The target is a carboxypeptidase regulatory-like domain-containing protein from Gemmata. The binding site spans a face of β-strands, a neighbouring proline-rich loop and a short helical segment, and the binder is a 71-residue miniprotein that lays two helices across it. All structures and binding effects here are computed estimates and would need testing at the bench.

Target sequence: MTRFIRPAVLVAILALAGCGEPTTDVSGKVTYRGKPVAFGTVVVLDAAGAPKSGAIQPDGTYRVSGVRPGPVKVAVSSPPPPGSEPPRKSAGGRDSDDDKPPPNVPPAAPEVIKSWFPIPDKYGDPNKSELTGEAKSGQPLDIDLK

Starting binder: SEEEESIRNFLEELKRQMYSIKQQAKEFKKRHKHSHDKEEIEEYMYFYKRMYRNLQRQYYLMERYLEKLQQ

Here is the predicted structure of the unmutated complex.
Amino acid sequence: MTRFIRPAVLVAILALAGCGEPTTDVSGKVTYRGKPVAFGTVVVLDAAGAPKSGAIQPDGTYRVSGVRPGPVKVAVSSPPPPGSEPPRKSAGGRDSDDDKPPPNVPPAAPEVIKSWFPIPDKYGDPNKSELTGEAKSGQPLDIDLK
Amino acid sequence: SEEEESIRNFLEELKRQMYSIKQQAKEFKKRHKHSHDKEEIEEYMYFYKRMYRNLQRQYYLMERYLEKLQQ
Repeated sequence: MTRFIRPAVLVAILALAGCGEPTTDVSGKVTYRGKPVAFGTVVVLDAAGAPKSGAIQPDGTYRVSGVRPGPVKVAVSSPPPPGSEPPRKSAGGRDSDDDKPPPNVPPAAPEVIKSWFPIPDKYGDPNKSELTGEAKSGQPLDIDLK
Repeated sequence: SEEEESIRNFLEELKRQMYSIKQQAKEFKKRHKHSHDKEEIEEYMYFYKRMYRNLQRQYYLMERYLEKLQQ
């Protein structure tokens, strides 16, 4: 009776035919000198140089989907969030009453703006970051920036 | 495809961040046009330029990949 063979063959065919190169999610936490990076992006390059990306959440966590397992290079970029005011260096503060910027980019949440800090720009270039790791199913890849 | 749309959404987010950086640099320069500390101004303008360059690099990487997927 071929009825039982058909379900097993369909499962085997689906497993073989549905397997492109396996991929995994890469997730973890981004820190700089122990402090969570609250805004930005992570780019993960696989061994073939295929890039995948993900946003950094306010708590420093990130997730990058569809990564080919194996060795990876990582880049992290954390520009000042939309709506940020320039850092103040002098104690005098700012008394400007200048016009607000046009609202064509929605500001980030206030807590993100408040907790943001700069990181070295070398981490934003995968050829300069020296950030490497392994994409492996079930294994977090924490990114500890020095 | 779903991957292509995800990349397009990410490219749009990078573009928004690039516009935001240009705007922040413009506002900084306007706000400090009368400052006596020219080294501080130059340091911040260079900082904004480097941030913009990093965003452009990520944009280029993802755009090239999207083009490969569409071939």

Each candidate is made from, and compared with, the best design so far, which I call the parent sequence. Edits are always in the binder.

## Candidate 1: Gln17His/Gln58Arg

Gln17, in the first helix, rests on target Phe39. Gln58, in the second, hydrogen-bonds to target Thr41 and packs against Val43. The predicted loss is large, with no reliable binding pose, and neither edit is kept. Placing a long, charged arginine against a valine may be costly, but this pair alone cannot assign blame.

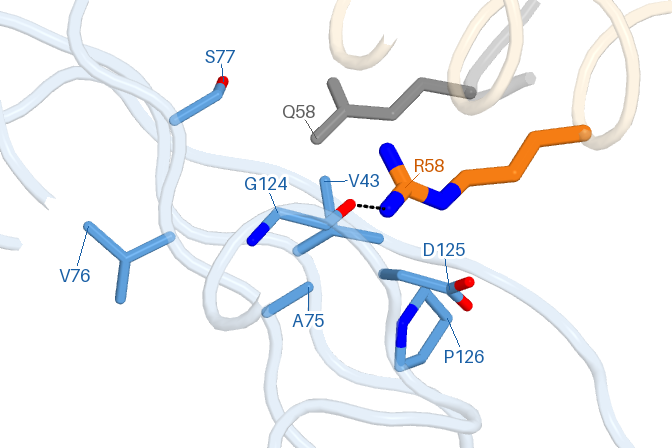
Gln58Arg near target Val43, Ser77 and Asp125, with the old side chain gray, the new one orange and target residues blue. Only one of the repeated predictions is pictured each time, with dashes for its possible hydrogen bonds; only those that persist from model to model count as bonds in the text.

## Candidate 2: Phe47Tyr/Tyr48Gln/Met62Arg

All three edits lie in the second helix. Phe47 packs against target Pro80, Trp116 and Pro118, Tyr48 grazes the proline-rich loop, and Met62 covers target Pro51 and Ser53. Predicted binding is sharply reduced, and the parent sequence stays. No dependable pose emerges, though I suspect that adding a hydroxyl and a charge spoils two largely nonpolar contacts.

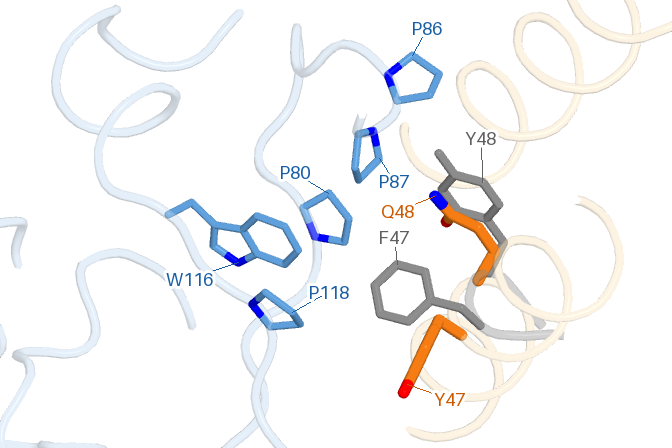
Phe47Tyr/Tyr48Gln overlaid on the parent's pose, with target Pro80, Pro86, Pro87, Trp116 and Pro118.

## Candidate 3: Phe10Glu/Lys30Trp/Asn54Tyr

Phe10 lies over target Thr41 and Ser53, Lys30 forms a salt bridge with target Asp99, and Asn54 hydrogen-bonds to the backbone of target Asp121 beside Gly124. The predicted effect is strongly negative, so the set is dropped. The model cannot place this binder convincingly. A charge against the strands or a bulky ring at 54 could each be responsible.

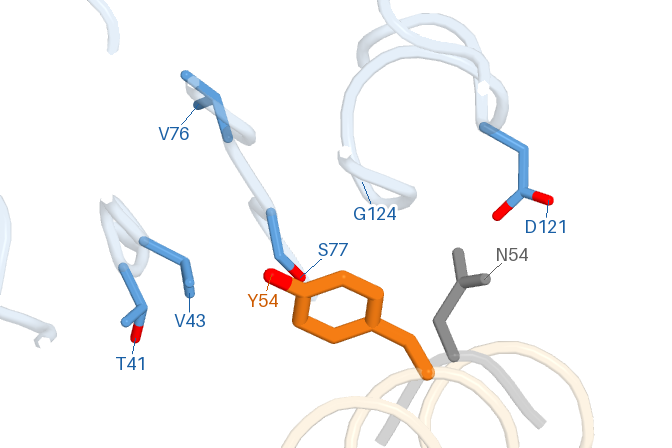
Asn54Tyr with target Val43, Ser77, Asp121 and Gly124.

## Candidate 4: Glu13Met

Glu13, in the first helix, has no lasting contact with the target. This edit gives a predicted gain and becomes part of the parent sequence. Met13 packs on target Ala55, while binder Phe10 picks up target Gly54 and binder Arg16 reaches target Val105. Methionine probably lies against the strands more easily than a carboxylate, which prefers to stay in water.

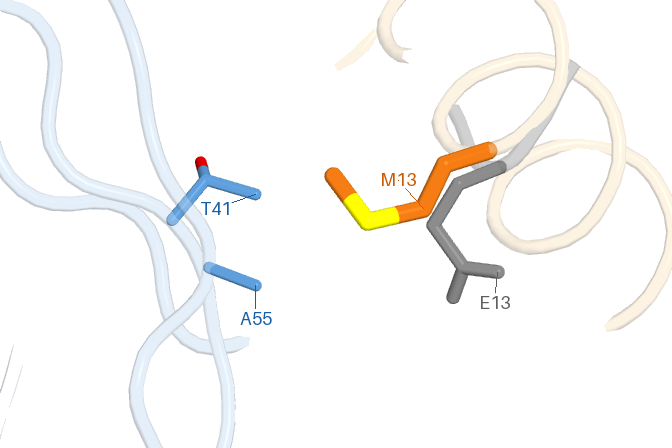
Glu13Met with target Thr41 and Ala55.

## Candidate 5: Glu3Lys/Arg31Tyr/Met51Glu

Glu3 forms a salt bridge with target Lys52, Arg31 sits near the like charge of target Arg88, and Met51 packs on target Pro79 and Pro80. The result is a large predicted loss, and the edits are discarded. There is no trustworthy pose to inspect. Reversing the charge opposite Lys52 and pressing an acid against prolines are both plausible causes.

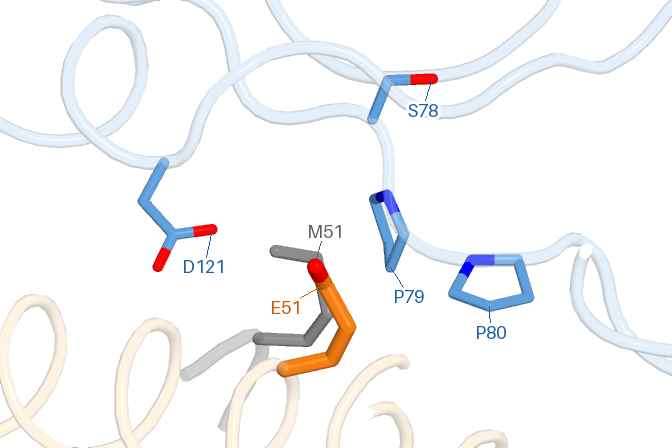
Met51Glu with target Pro79, Pro80 and Asp121.

## Candidate 6: Gln17His/Lys30His

Gln17 still rests on target Phe39, while Lys30 has no stable partner in the current model. Predicted binding is improved, and both histidines are carried forward. His17 keeps the Phe39 contact, His30 remains free, and binder Leu61 gains target Leu45. Ring-against-ring packing may help, though the contacts do not clearly explain the gain. Since His17 is tolerated here, Arg58 becomes the likelier culprit in candidate 1.

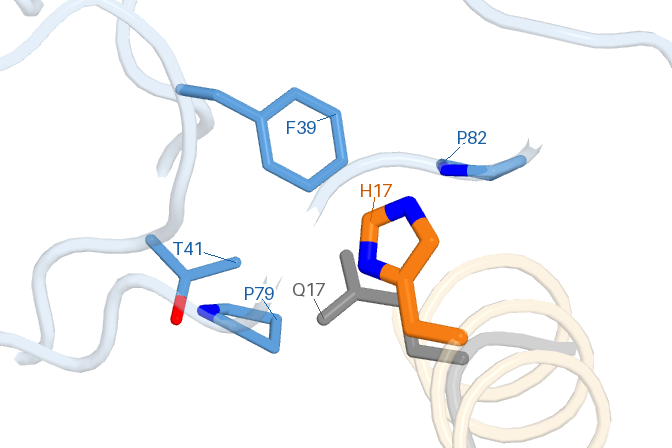
Gln17His with target Phe39, Thr41, Pro79 and Pro82.

## Candidate 7: Phe28Tyr/Gln58Leu/Met62Phe

Phe28 packs on target Pro86 and Pro87. On the strands, Gln58 contacts target Thr41 and Val43, and Met62 covers target Pro51 and Ser53. The predicted effect is positive, and this becomes the parent sequence.

The binder shifts. Leu58 gives up the hydrogen bond but keeps Val43, Phe62 spreads across target Val43, Pro51, Lys52 and Ser53, and Tyr28 moves to target Glu85. Binder Glu27 gains a hydrogen bond to the backbone of target Arg88, while Met13 leaves target Ala55. Fuller nonpolar coverage of the strands is my preferred explanation, but no edit is tested alone.

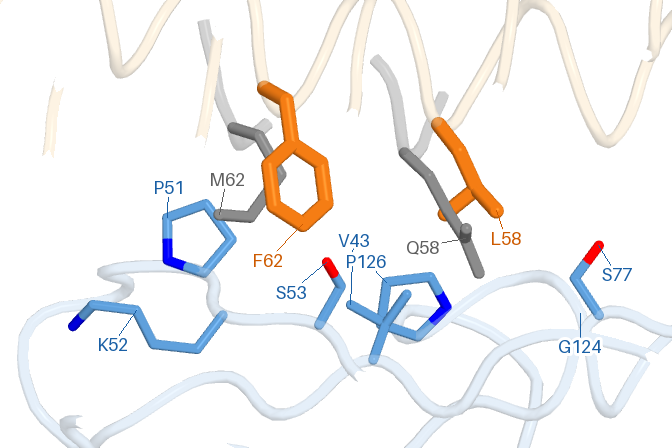
Met62Phe/Gln58Leu with target Val43, Pro51, Lys52 and Ser53.

## Candidate 8: Gln24Ser/Tyr52Arg

Gln24 hydrogen-bonds to the backbone of target Pro80 and Pro81 and packs on Glu85, whereas Tyr52 makes no consistent contact. Predicted binding is reduced, and the pair is set aside. Ser24 only brushes Glu85, Arg52 finds no partner, and binder Glu27 and His30 lose target Arg88. Serine is probably too short to reach the loop's carbonyls, although the arginine could also affect the binder's own fold.

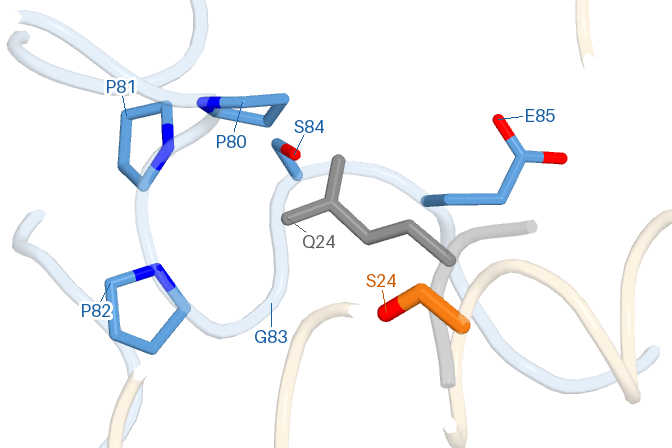
Gln24Ser with target Pro80, Pro81 and Glu85.

## Candidate 9: Phe10Ser

Phe10 packs against target Thr41 and Ser53. Replacing it brings a predicted gain, and serine is kept. Ser10 hydrogen-bonds to Ser53 and the pose shifts again: Met13 settles on target Thr41, Tyr28 returns to target Pro86, and His30 meets target Lys100, while Arg16 and Glu27 lose their contacts with target Val105 and Arg88. A small, neutral hydroxyl seems to suit these polar residues and may let the helix seat better. The ring's loss is therefore unlikely to explain candidate 3 by itself.

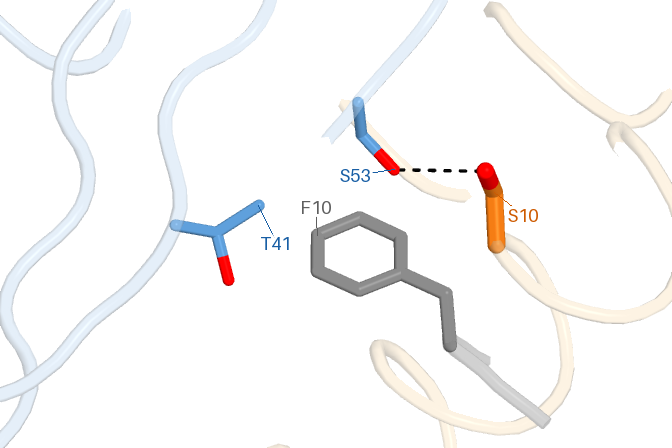
Phe10Ser with target Thr41 and Ser53.

## Candidate 10: Met51His/Asn54Lys/Leu61Ile

Met51 packs on target Pro80, Asn54 now only skims target Asp121, and Leu61 contacts target Leu45 and Pro51. Predicted binding is essentially unchanged, so the parent sequence stands. His51 touches target Pro79 as well as Pro80, Lys54 forms a salt bridge with Asp121, and Ile61 trades Leu45 for target Pro126. The salt bridge may be too exposed to add much, or its benefit may be offset as binder Arg31 approaches target Arg88.

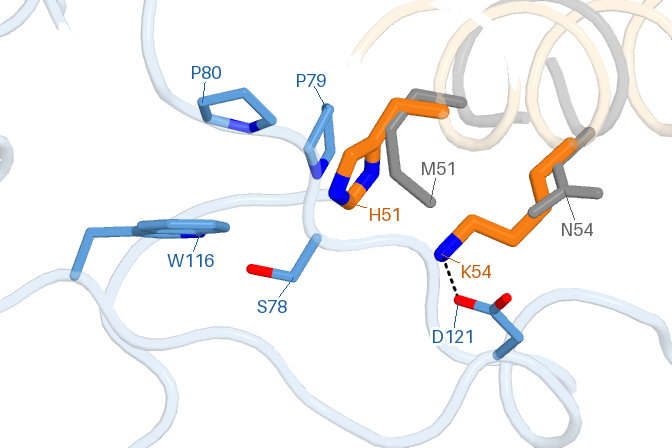
Met51His/Asn54Lys with target Pro79, Pro80, Trp116 and Asp121.

## Candidate 11: Met13Arg/His17Gln/Glu27Ala

Met13 rests on target Thr41, His17 on target Phe39, and Glu27 against the like-charged target Glu85. The predicted effect is neutral, and nothing is adopted. Arg13 hydrogen-bonds to target Ser53, Gln17 hydrogen-bonds to Thr41, and Ala27 packs on target Pro87. Binder Tyr28 and Tyr44 both lose target Pro86. New hydrogen bonds and relief of repulsion may simply balance the lost packing.

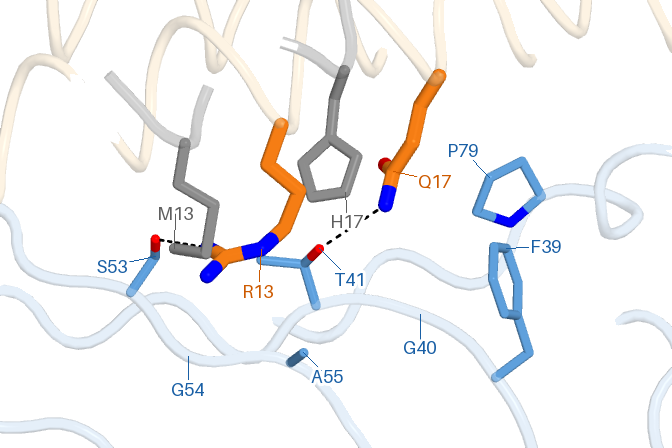
Met13Arg/His17Gln with target Phe39, Thr41, Ser53 and Ala55.

## Candidate 12: Arg16Lys

Arg16 has no persistent target contact in this pose. Predicted binding stays about level, and arginine is retained. Lys16 makes no contact either, so the edit probably just exchanges one solvent-exposed positive charge for another.

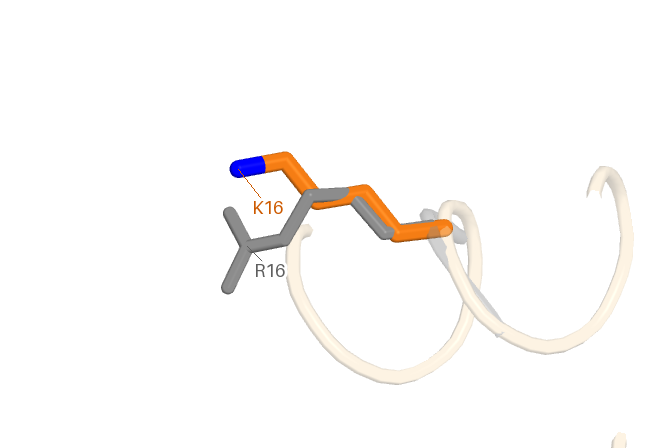
Arg16Lys, with no target residue near enough to draw.

## Candidate 13: Met51His

Met51, which packs on target Pro80, is now edited alone. There is no appreciable predicted gain or loss, and methionine stays. His51 again contacts target Pro79 and Pro80, while binder His30 loses target Lys100 and Arg31 nears target Arg88. A neutral ring apparently covers the prolines about as well as methionine, which the glutamate of candidate 5 may be unable to do.

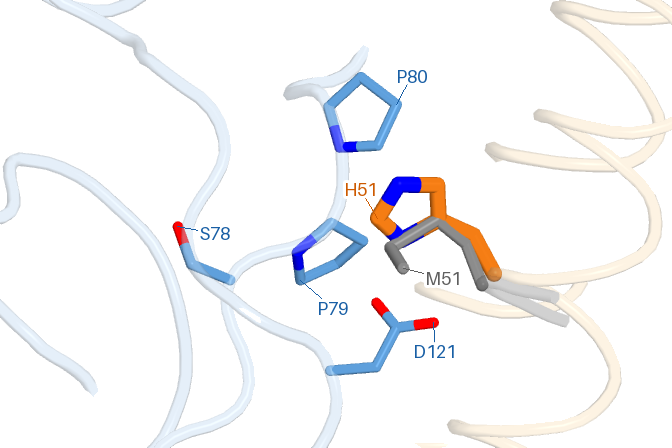
Met51His with target Ser78, Pro79, Pro80 and Asp121.

## Candidate 14: Tyr28Gln/Phe47Tyr/Phe62Glu

Tyr28 packs on target Pro86, Phe47 on target Pro80 and Trp116, and Phe62 on target Val43 and Pro51 through Ser53. Predicted binding falls steeply, and the candidate is dropped.

In the shifted pose, Gln28 hardly reaches Pro86 and Tyr47 loses Trp116. Glu62 keeps Pro51 and hydrogen-bonds to Ser53, but leaves Val43 and Lys52. Binder Met51 also comes off Pro80. Weakened packing at several places probably outweighs the new polar contacts. As in candidate 2, Tyr47 arrives together with a charge at 62, so their effects cannot be separated.

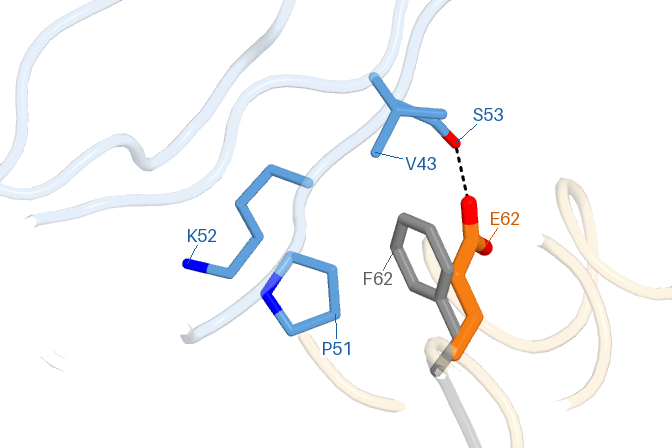
Phe62Glu with target Val43, Pro51, Lys52 and Ser53.

## Candidate 15: Glu40Gln

Glu40, early in the second helix, forms a salt bridge with target Lys89. Predicted binding is much the same, and the parent sequence is kept. Gln40 has no regular partner, and binder His30 and Tyr44 lose target Lys100 and Pro86. These peripheral contacts seem to contribute little, perhaps because that stretch of loop is mobile and solvated.

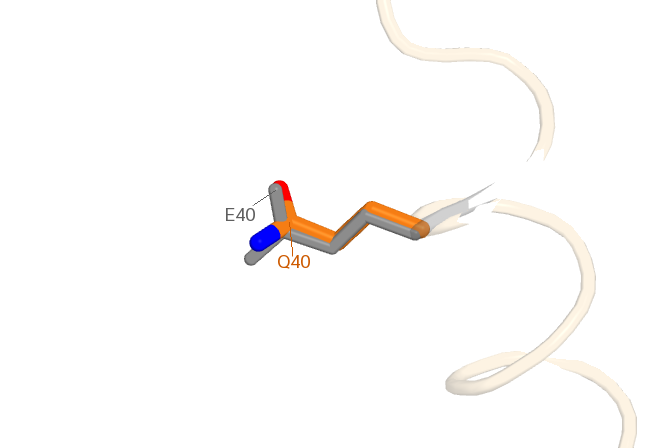
Glu40Gln with the old binder overlaid on the new pose, and no target residue near enough to draw.

## Candidate 16: Glu3Arg/Glu40Arg/Phe47Pro

Glu3 and Glu40 form salt bridges with target Lys52 and Lys89, and Phe47 packs on target Pro80 and Trp116. The predicted effect is strongly negative, and none of the edits goes forward. The binder moves, Arg3 pairs with target Glu21 instead, Arg40 just grazes target Ser90, and Pro47 makes no sustained contact. Proline removes the aromatic packing and probably distorts the helix, though either charge reversal may add to the damage.

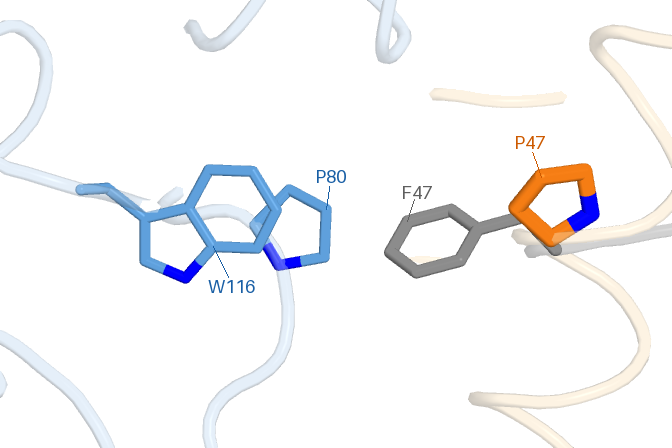
Phe47Pro with target Pro80 and Trp116.

## Candidate 17: Ile7Val/Lys15Gly

Ile7 packs on target Lys52, while Lys15 is free of the target. Predicted binding is effectively unchanged, and the parent sequence remains. Neither new residue holds a contact, and binder His30 and Phe47 lose target Lys100 and Trp116. Ile7's packing thus looks dispensable, and the Trp116 contact alone is unlikely to explain the predicted losses in candidates edited at 47.

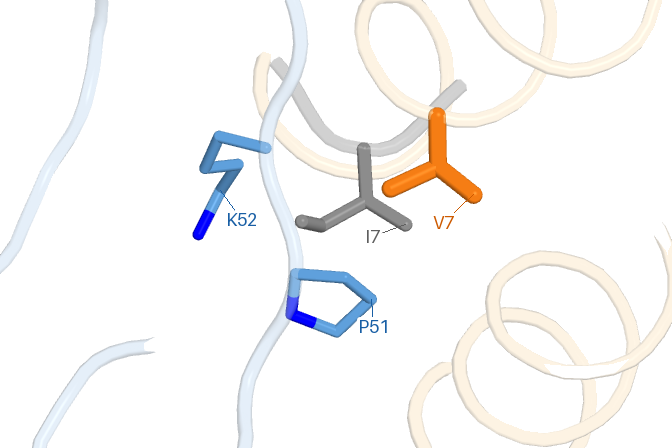
Ile7Val with target Pro51 and Lys52.

## The overall best design

Candidate 9 is the best design, with a large predicted gain over the start and a confidently modelled interface. It carries Phe10Ser/Glu13Met/Gln17His/Phe28Tyr/Lys30His/Gln58Leu/Met62Phe.

Final binder: SEEEESIRNSLEMLKRHMYSIKQQAKEYKHRHKHSHDKEEIEEYMYFYKRMYRNLQRLYYLFERYLEKLQQ

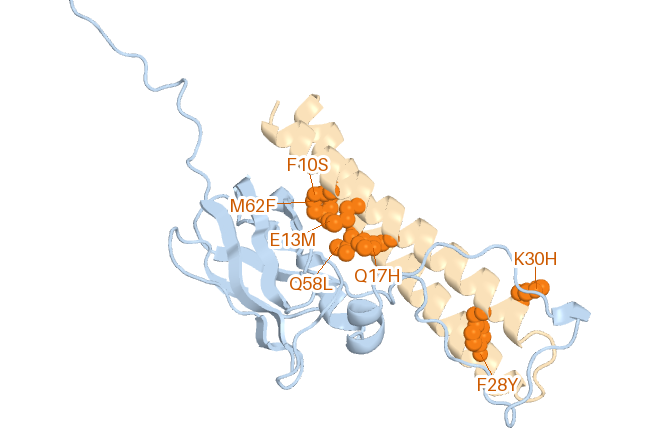
The final complex, with the target pale blue, the binder pale orange and side chains that differ from the start as orange spheres.

## What this target wants from a binder

On the strands, the predictions favor a nonpolar cluster of binder Leu58, Leu61, Phe62 and Tyr65 over target Val43, Leu45, Ala50 and Pro51. Beside it they favor a small hydroxyl at binder position 10, facing target Ser53, and methionine over glutamate at 13. These last two are the only improvements isolated by single edits. His17 suits target Phe39, though alternatives at 13 and 17 are tolerated in combination.

Along the target's proline-rich loop, the models favor a side chain at binder 24 long enough to hydrogen-bond to the backbone, as glutamine does. They also favor packing against the target prolines from binder Ile21, Tyr28, Phe47, Leu55 and either methionine or histidine at 51. Binder Glu3 opposite target Lys52 looks worth keeping, whereas Arg16 and Glu40 accept conservative changes.

The predictions argue against charges at binder 51, 58 and 62, an acid at 10, a positive charge at 3, and tyrosine or proline at 47. Each was tried only alongside other edits, so these warnings are inferences.